Recognition of a Phenylalanine-Rich Loop on the Toxin RelE by a Helical Minibinder

The target is the addiction module toxin RelE from Treponema, a member of a family of bacterial toxins best known for cutting messenger RNA on the ribosome.

Target sequence: MAKKREFHEDEFEKIRLIPEAAEEYKKLDGSIKIEVDKKLAKLDKNPFLGFPLGNKANMDLTGFYKLYACGKSVRIVYRLLTPEKVEIIEVWGIGKRENMEAYKDVDDRKN

The binder is a small helical protein of 64 residues.

Starting design: MSEEEIAKAMQVYYKELEKAMKAGDDKEVARVVKKMIKLAKSSEDAKEMAEMLKDYLKDLLDNQ

Here is the predicted structure of the unmutated complex.
């Protein structure tokens, strides 16, 4: 029985997944979910571990950040709410790093 | 420095970096990124960020 691991948001102080990112999480293999959870736990404790994104081609991703899991094979895209006192870390995307549409997907989700 | 102090200092650098990127001020971007690299090296949790910042800085300087 390959039990689908669920995201346990209540185990995190600040981490929240938007519905689209929650769906992406559900599609990940269980071993990848474990590595993503480990990285999100570190981010929950220190919100400033990711790289700030900016303009990419025709997309303004200012205010968003990226972090990698599973070495560098999985990308987590998130933003920080109330940046001065980071109260919420809102995850907007989780997917394979080589998927260049992931940035476009996050940008589209802004609307 | 404690991890909490590192995080607070990094938060200030994040603000400076975003402002410099928005302004297109590549000299200021490079300056801030160099400071962020130095700070990130003092934190085991920030090693990946330090490597991403180093790669970014190299690309920035190669394109001047």

The site poses a mixed chemical problem. Its centre is a loop, Asn46 to Gly54 of the target, that displays the greasy side chains of Phe48, Leu49, Phe51 and Pro52 but also leaves backbone polar groups within reach. On one side lies a helix bearing Lys39, Lys42 and Lys45; on the other are strand residues such as Tyr65 and Tyr68, and a second loop containing Pro83 and Glu84. A binder must cover the greasy surface without leaving polar groups unsatisfied.

The starting design met this site with helices 1 and 3. From helix 1, Met10, Gln11 and Tyr14 approached target Phe48, while Leu17 lay against Pro52. From helix 3, Met49, Met52, Leu53 and Tyr56 gathered around the loop, chiefly at Phe51, and Glu48 paired with Lys39. Structures and changes in binding alike were computed with a structure prediction model; nothing was measured in the laboratory.

1. The first variant carried M49L, in helix 3. Met49 of the binder had rested against Leu49 and Gly50 of the target loop. Status of M49L: predicted affinity improved over the best design so far, and the change was carried forward. The new Leu49 touched target Leu49 and Phe51, although Tyr14 of the binder lost its contact with Pro52. A likely reason is that the compact, branched leucine suited this greasy part of the loop better than the flexible methionine.

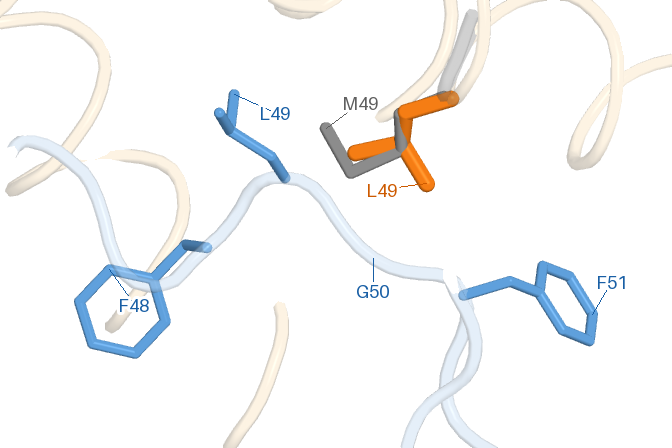
Close-up of M49L near target residues Phe48, Leu49, Gly50 and Phe51, with the old side chain gray, the new one orange and the target's residues blue. These views use one predicted model apiece and draw its polar contacts as dashes; the text counts only contacts that most of the models share.

2. The next variant combined A7I and K15I, both in helix 1. Ala7 had touched target Asn46, and Lys15 had formed a salt bridge with Glu84. For the pair, the model expected binding to rise, and both changes were carried forward. Ile7 now reached Phe48 as well as Asn46, while Ile15 gave up the salt bridge and lay against Pro83 and Glu84. The added greasy surface probably outweighed the lost charge pairing, but the two changes came together and their shares cannot be separated.

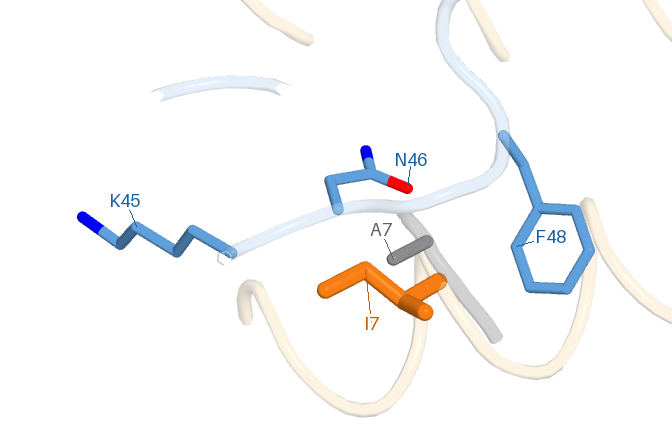
Close-up of A7I beside target residues Lys45, Asn46 and Phe48.

3. This variant returned to helix 3 with L49I. Leu49 of the binder had been in contact with target Leu49 and Phe51. According to the prediction, the L49I variant bound the target worse than the best design so far, which therefore stayed as it was. Ile49 kept both contacts and added Gly50, so a tally of neighbours does not explain the loss. Isoleucine is as greasy as leucine but branches closer to the backbone, and that difference in shape may have mattered.

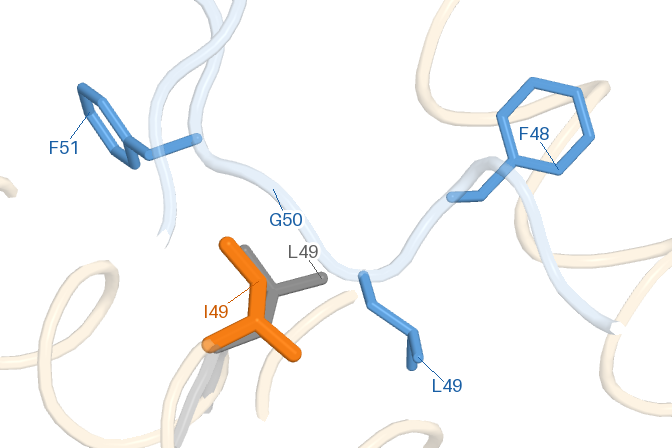
Close-up of L49I near target residues Phe48, Leu49, Gly50 and Phe51.

4. Here E18Q in helix 1 was joined with M52F in helix 3. Glu18 had made only marginal contact with Thr62, Gly63 and Tyr65 of the target, whereas Met52 had lain against Phe51 and Tyr68. Status of E18Q with M52F: predicted affinity diminished versus the best design so far, and neither change was kept. Gln18 had no lasting contact with the target, while Phe52 held Phe51 and Tyr68 and also touched Lys72. The contacts do not account for the fall, nor do they show which change caused it.

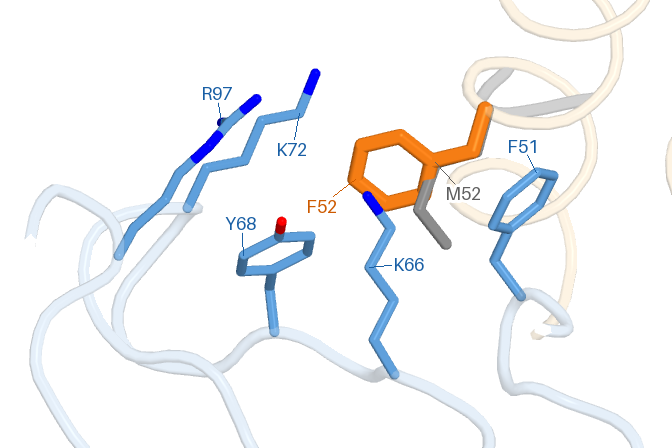
Close-up of M52F among target residues Phe51, Lys66, Tyr68, Lys72 and Arg97.

5. The change E48Q came next, in helix 3. Glu48 had formed a salt bridge with Lys39 of the target helix. For E48Q, the model expected binding to rise, and the change was carried forward. Gln48 left the lysine and turned to the strand, where its side chain hydrogen-bonded to the backbone of Tyr68 and lay against that residue. An uncharged amide is well suited to backbone polar groups, and this probably repaid the loss of the charge pairing.

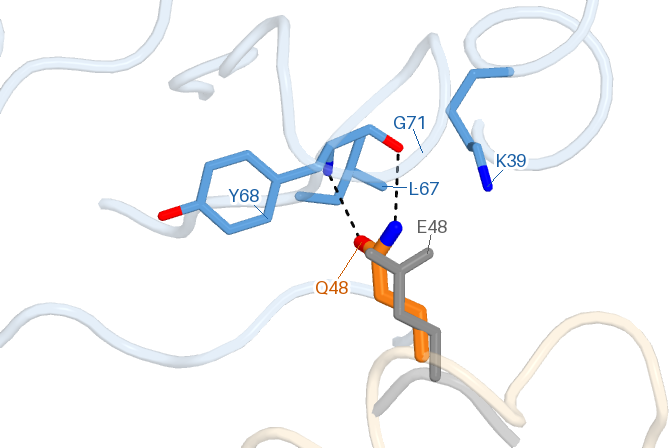
Close-up of E48Q beside target residues Lys39, Leu67, Tyr68 and Gly71.

6. The variant Y56I altered the far part of helix 3, where Tyr56 had covered Phe51 of the target. According to the prediction, the Y56I variant bound the target worse than the best design so far, and the change was dropped. Ile56 still met Phe51, but it is smaller than tyrosine and has no aromatic ring to set against the phenylalanine, which may explain the loss.

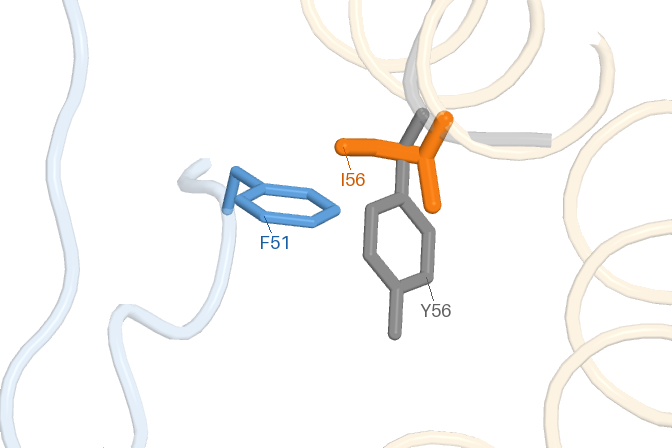
Close-up of Y56I beside target residue Phe51.

7. Two aromatic positions were altered together, Y14R in helix 1 and Y56H in helix 3. Tyr14 had hydrogen-bonded through its side chain to the backbone of Phe48 and Gly50 while touching Phe48 and Tyr65; Tyr56 had covered Phe51. Status of Y14R with Y56H: predicted affinity was retained, about level with the best design so far, and the changes were not adopted. Arg14 reproduced the hydrogen bonds and contacts of the tyrosine, and His56 still met Phe51. Elsewhere, Glu18 gained Pro52 and Ile15 lost Glu84. The preserved contacts fit an unchanged prediction, though one change could have masked the other.

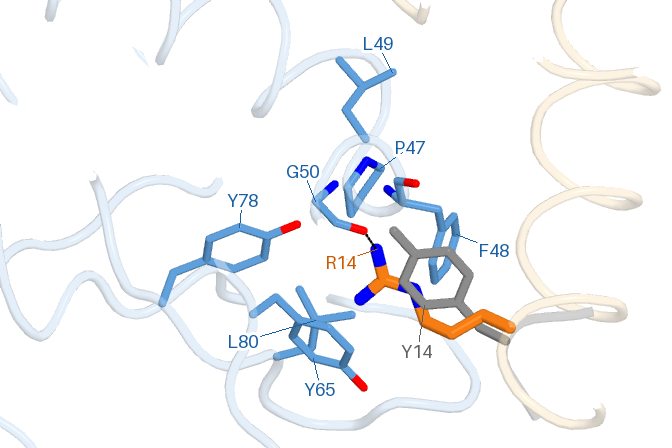
Close-up of Y14R near target residues Pro47, Phe48, Leu49, Gly50, Tyr65, Tyr78 and Leu80.

8. At position 48 the variant Q48W replaced the glutamine whose side chain had hydrogen-bonded to the backbone of Tyr68. For Q48W, the model expected binding to fall far below that of the best design so far, which was left unchanged. Trp48 touched Gly50, Leu67 and Tyr68 but no longer made the hydrogen bond. Its bulk was probably hard to accommodate here, and its extra contacts did not compensate.

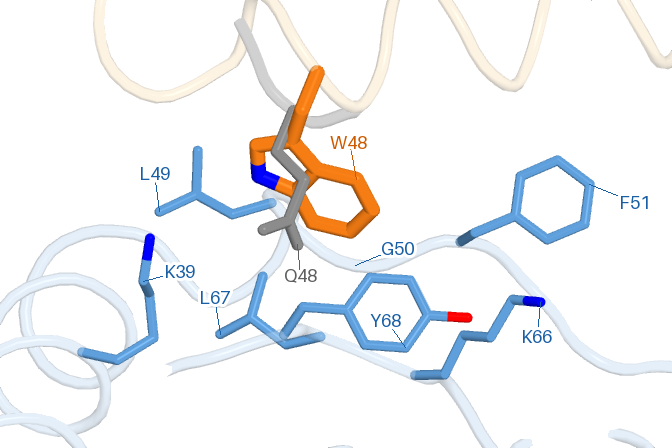
Close-up of Q48W among target residues Lys39, Leu49, Gly50, Phe51, Lys66, Leu67 and Tyr68.

9. The variant L53I changed another helix 3 residue facing Phe51 of the target. According to the prediction, it bound the target far worse than the best design so far, and Leu53 was retained. The model could not place this variant with confidence, so its contacts cannot be read. Since the two side chains are equally large and greasy, the position of the branch is the likeliest source of the trouble.

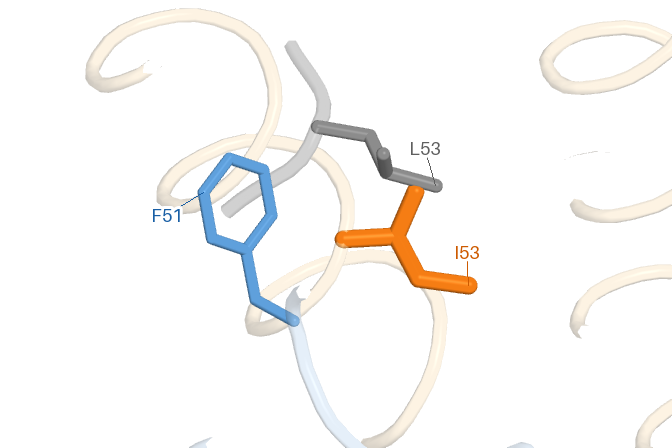
Close-up of L53I near target residue Phe51, with the variant laid onto the earlier design's pose.

10. This variant joined Q11L in helix 1 with L49F in helix 3. Gln11 had touched Phe48 and hydrogen-bonded through its side chain to the backbone of Pro83 and Glu84; Leu49 had met target Leu49 and Phe51. Status of Q11L with L49F: predicted affinity was greatly diminished versus the best design so far, and neither change was kept. Leu11 stayed near Phe48, Pro83 and Glu84 but could not hydrogen-bond, while Phe49 touched Phe48 and Leu49 and lost Phe51. Contacts shifted elsewhere too: Glu18 and Met21 gained Pro52 and Glu51 paired with Lys72, but Ile7 lost Asn46, Ile15 lost Glu84 and Asp45 lost Lys42. The pair alone cannot show which change did more harm.

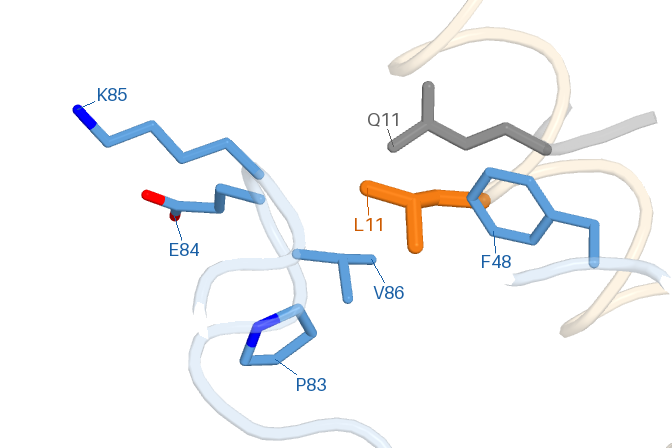
Close-up of Q11L near target residues Phe48, Pro83, Glu84, Lys85 and Val86.

11. In helix 1, E18I replaced a glutamate that had hydrogen-bonded to Tyr65 of the target. For E18I, the model expected binding to hold at about the same level, and the change was not adopted. Ile18 made only slight contact with Tyr65 and Pro83, while Tyr14 regained Pro52. The lost hydrogen bond apparently contributed little, or was offset by these small gains.

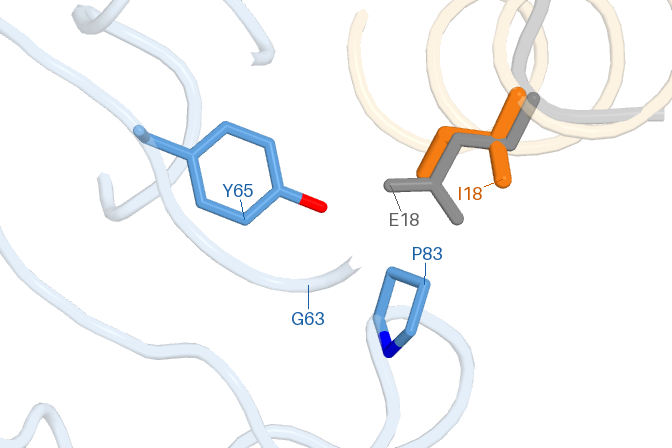
Close-up of E18I near target residues Gly63, Tyr65 and Pro83.

12. The variant I7L altered the start of helix 1, where Ile7 had touched Asn46 and Phe48 of the target. According to the prediction, the I7L variant bound the target worse than the best design so far, and Ile7 stayed. Leu7 kept Asn46 but lost Phe48, while Gln11 gained a contact with Pro83. The lost greasy contact with the phenylalanine is a plausible reason.

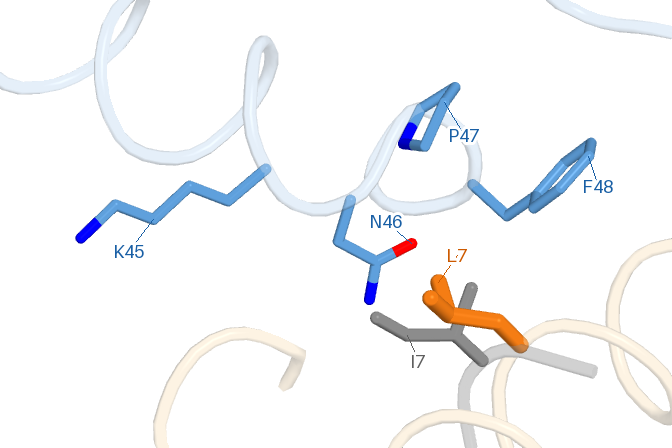
Close-up of I7L near target residues Lys45, Asn46, Pro47 and Phe48.

13. Position 48 was changed again, by Q48N, where Gln48 had both hydrogen-bonded to the backbone of Tyr68 and lain against that residue. Status of Q48N: predicted affinity diminished versus the best design so far, and Gln48 was kept. Asn48 made only faint contact with Leu67 and Tyr68. Asparagine carries the same amide on a shorter side chain, so it probably could not reach far enough.

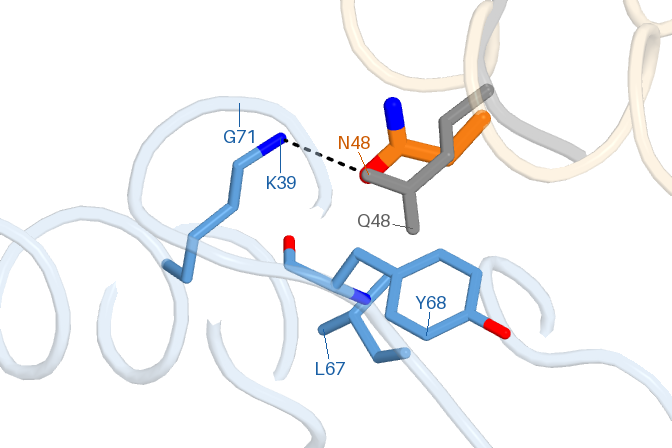
Close-up of Q48N near target residues Lys39, Leu67, Tyr68 and Gly71.

14. The change Q11L was then made alone. As before, Gln11 had touched Phe48 and hydrogen-bonded to the backbone of Pro83 and Glu84. For Q11L, the model expected binding to fall, and the glutamine remained. Leu11 met the same three residues without any hydrogen bond, which suggests that the polar side chain was worth more here than a greasy one. The loss was smaller than when L49F was also present, so that change may have added to the harm.

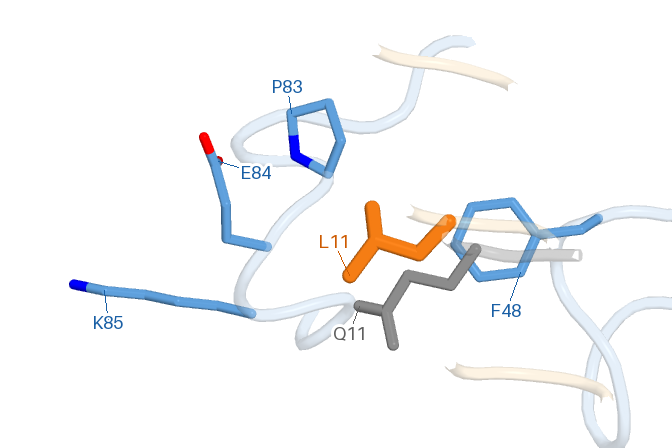
Close-up of Q11L near target residues Phe48, Pro83, Glu84 and Lys85.

15. This variant paired I15L in helix 1 with D45S in the loop before helix 3. Ile15 had touched Glu84, and Asp45 had formed a salt bridge with Lys42 while also touching Leu49 of the target. According to the prediction, the paired variant bound the target worse than the best design so far, and both changes were discarded. Leu15 had no lasting contact, and Ser45 only grazed Asn46 and Leu49. Serine carries no charge to pair with the lysine, which may have contributed, but the effects of the two changes remain entangled.

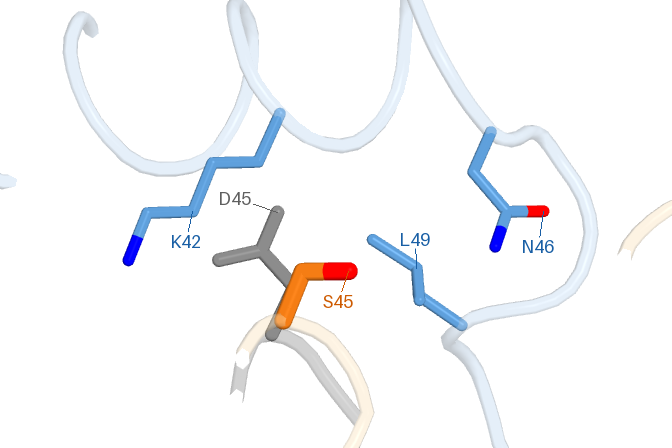
Close-up of D45S near target residues Lys42, Asn46 and Leu49.

16. Near the end of helix 1, M21R replaced a methionine that had made only slight contact with Pro52 of the target. Status of M21R: predicted affinity improved over the best design so far, and the change was carried forward. The side chain of Arg21 hydrogen-bonded to the backbone of Pro52, and Tyr14 regained its contact with the same proline. The long, polar arginine probably supplied an interaction that methionine could not.

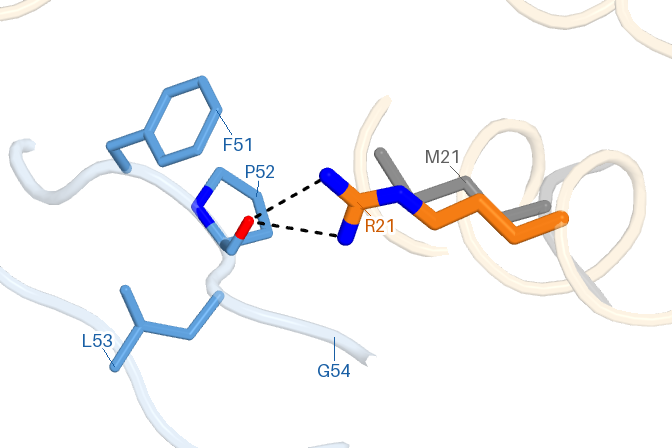
Close-up of M21R near target residues Phe51, Pro52, Leu53 and Gly54.

17. The variant N63A lay near the end of helix 3, where Asn63 had no lasting contact with the target. For N63A, the model expected binding to hold at about the same level, and the change was not adopted. Ala63 likewise made no lasting contact, in keeping with a position outside the interface.

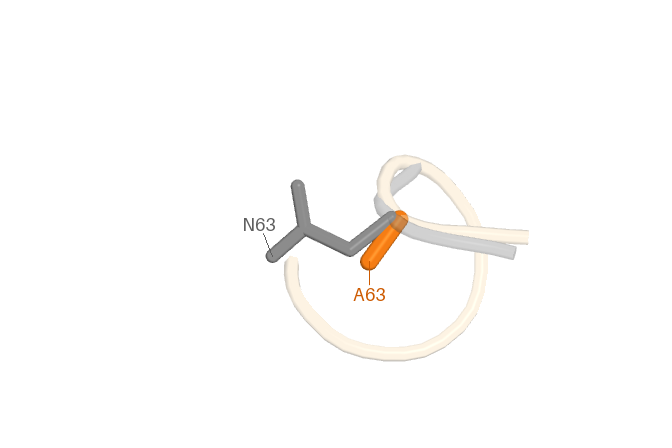
Close-up of N63A, with no target residue close enough to be drawn.

The best design overall was therefore the M21R variant, which also carried M49L, A7I, K15I and E48Q. Its predicted binding was far better than that of the starting design, and its interface was modelled with confidence.

Final design: MSEEEIIKAMQVYYIELEKARKAGDDKEVARVVKKMIKLAKSSEDAKQLAEMLKDYLKDLLDNQ

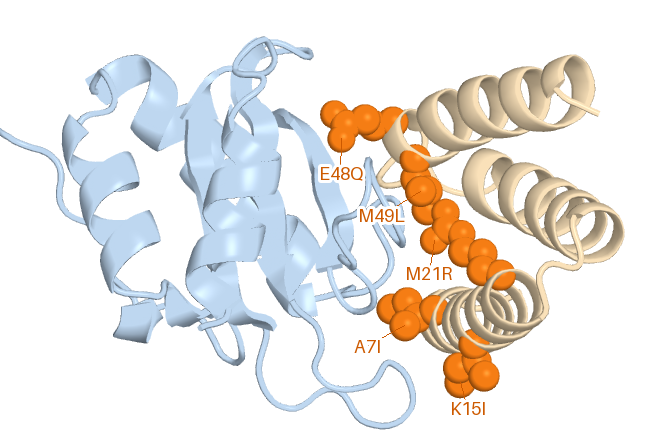
The whole final complex, with the target pale blue, the binder pale orange and the side chains that differ from the start shown as orange spheres.

What the predictions favored at this site was a greasy core edged with well-placed polar side chains. Around target Leu49 and Phe51, leucine was preferred at binder position 49 over methionine and isoleucine, and leucine at 53 over isoleucine, so shape counted as well as greasiness. Tyrosine at 56 was preferred to isoleucine; histidine held its own there, but only alongside Y14R. Isoleucine at 7 did better than leucine, matching its contact with Phe48. Isoleucine at 15 was favored only in company with other changes, so its own value is uncertain.

The polar positions needed side chains that reach the target's backbone. Glutamine served at 48, where glutamate, asparagine and tryptophan all fared worse, and at 11, where leucine fared worse. Arginine at 21 was preferred to methionine beside Pro52. At 14, both tyrosine and arginine could make the backbone hydrogen bonds. An aspartate at 45, facing Lys42, seems worth keeping, though it was tested only in a pair. Position 18 tolerated isoleucine, and position 63 appeared free to vary.

The predictions advise against bulk at 48, against greasy replacements for glutamines that hydrogen-bond to the backbone, and against assuming that leucine and isoleucine are interchangeable. Nor is a salt bridge automatically the best use of a position: at 48, an uncharged side chain that reached the strand was expected to bind better than one paired with a lysine.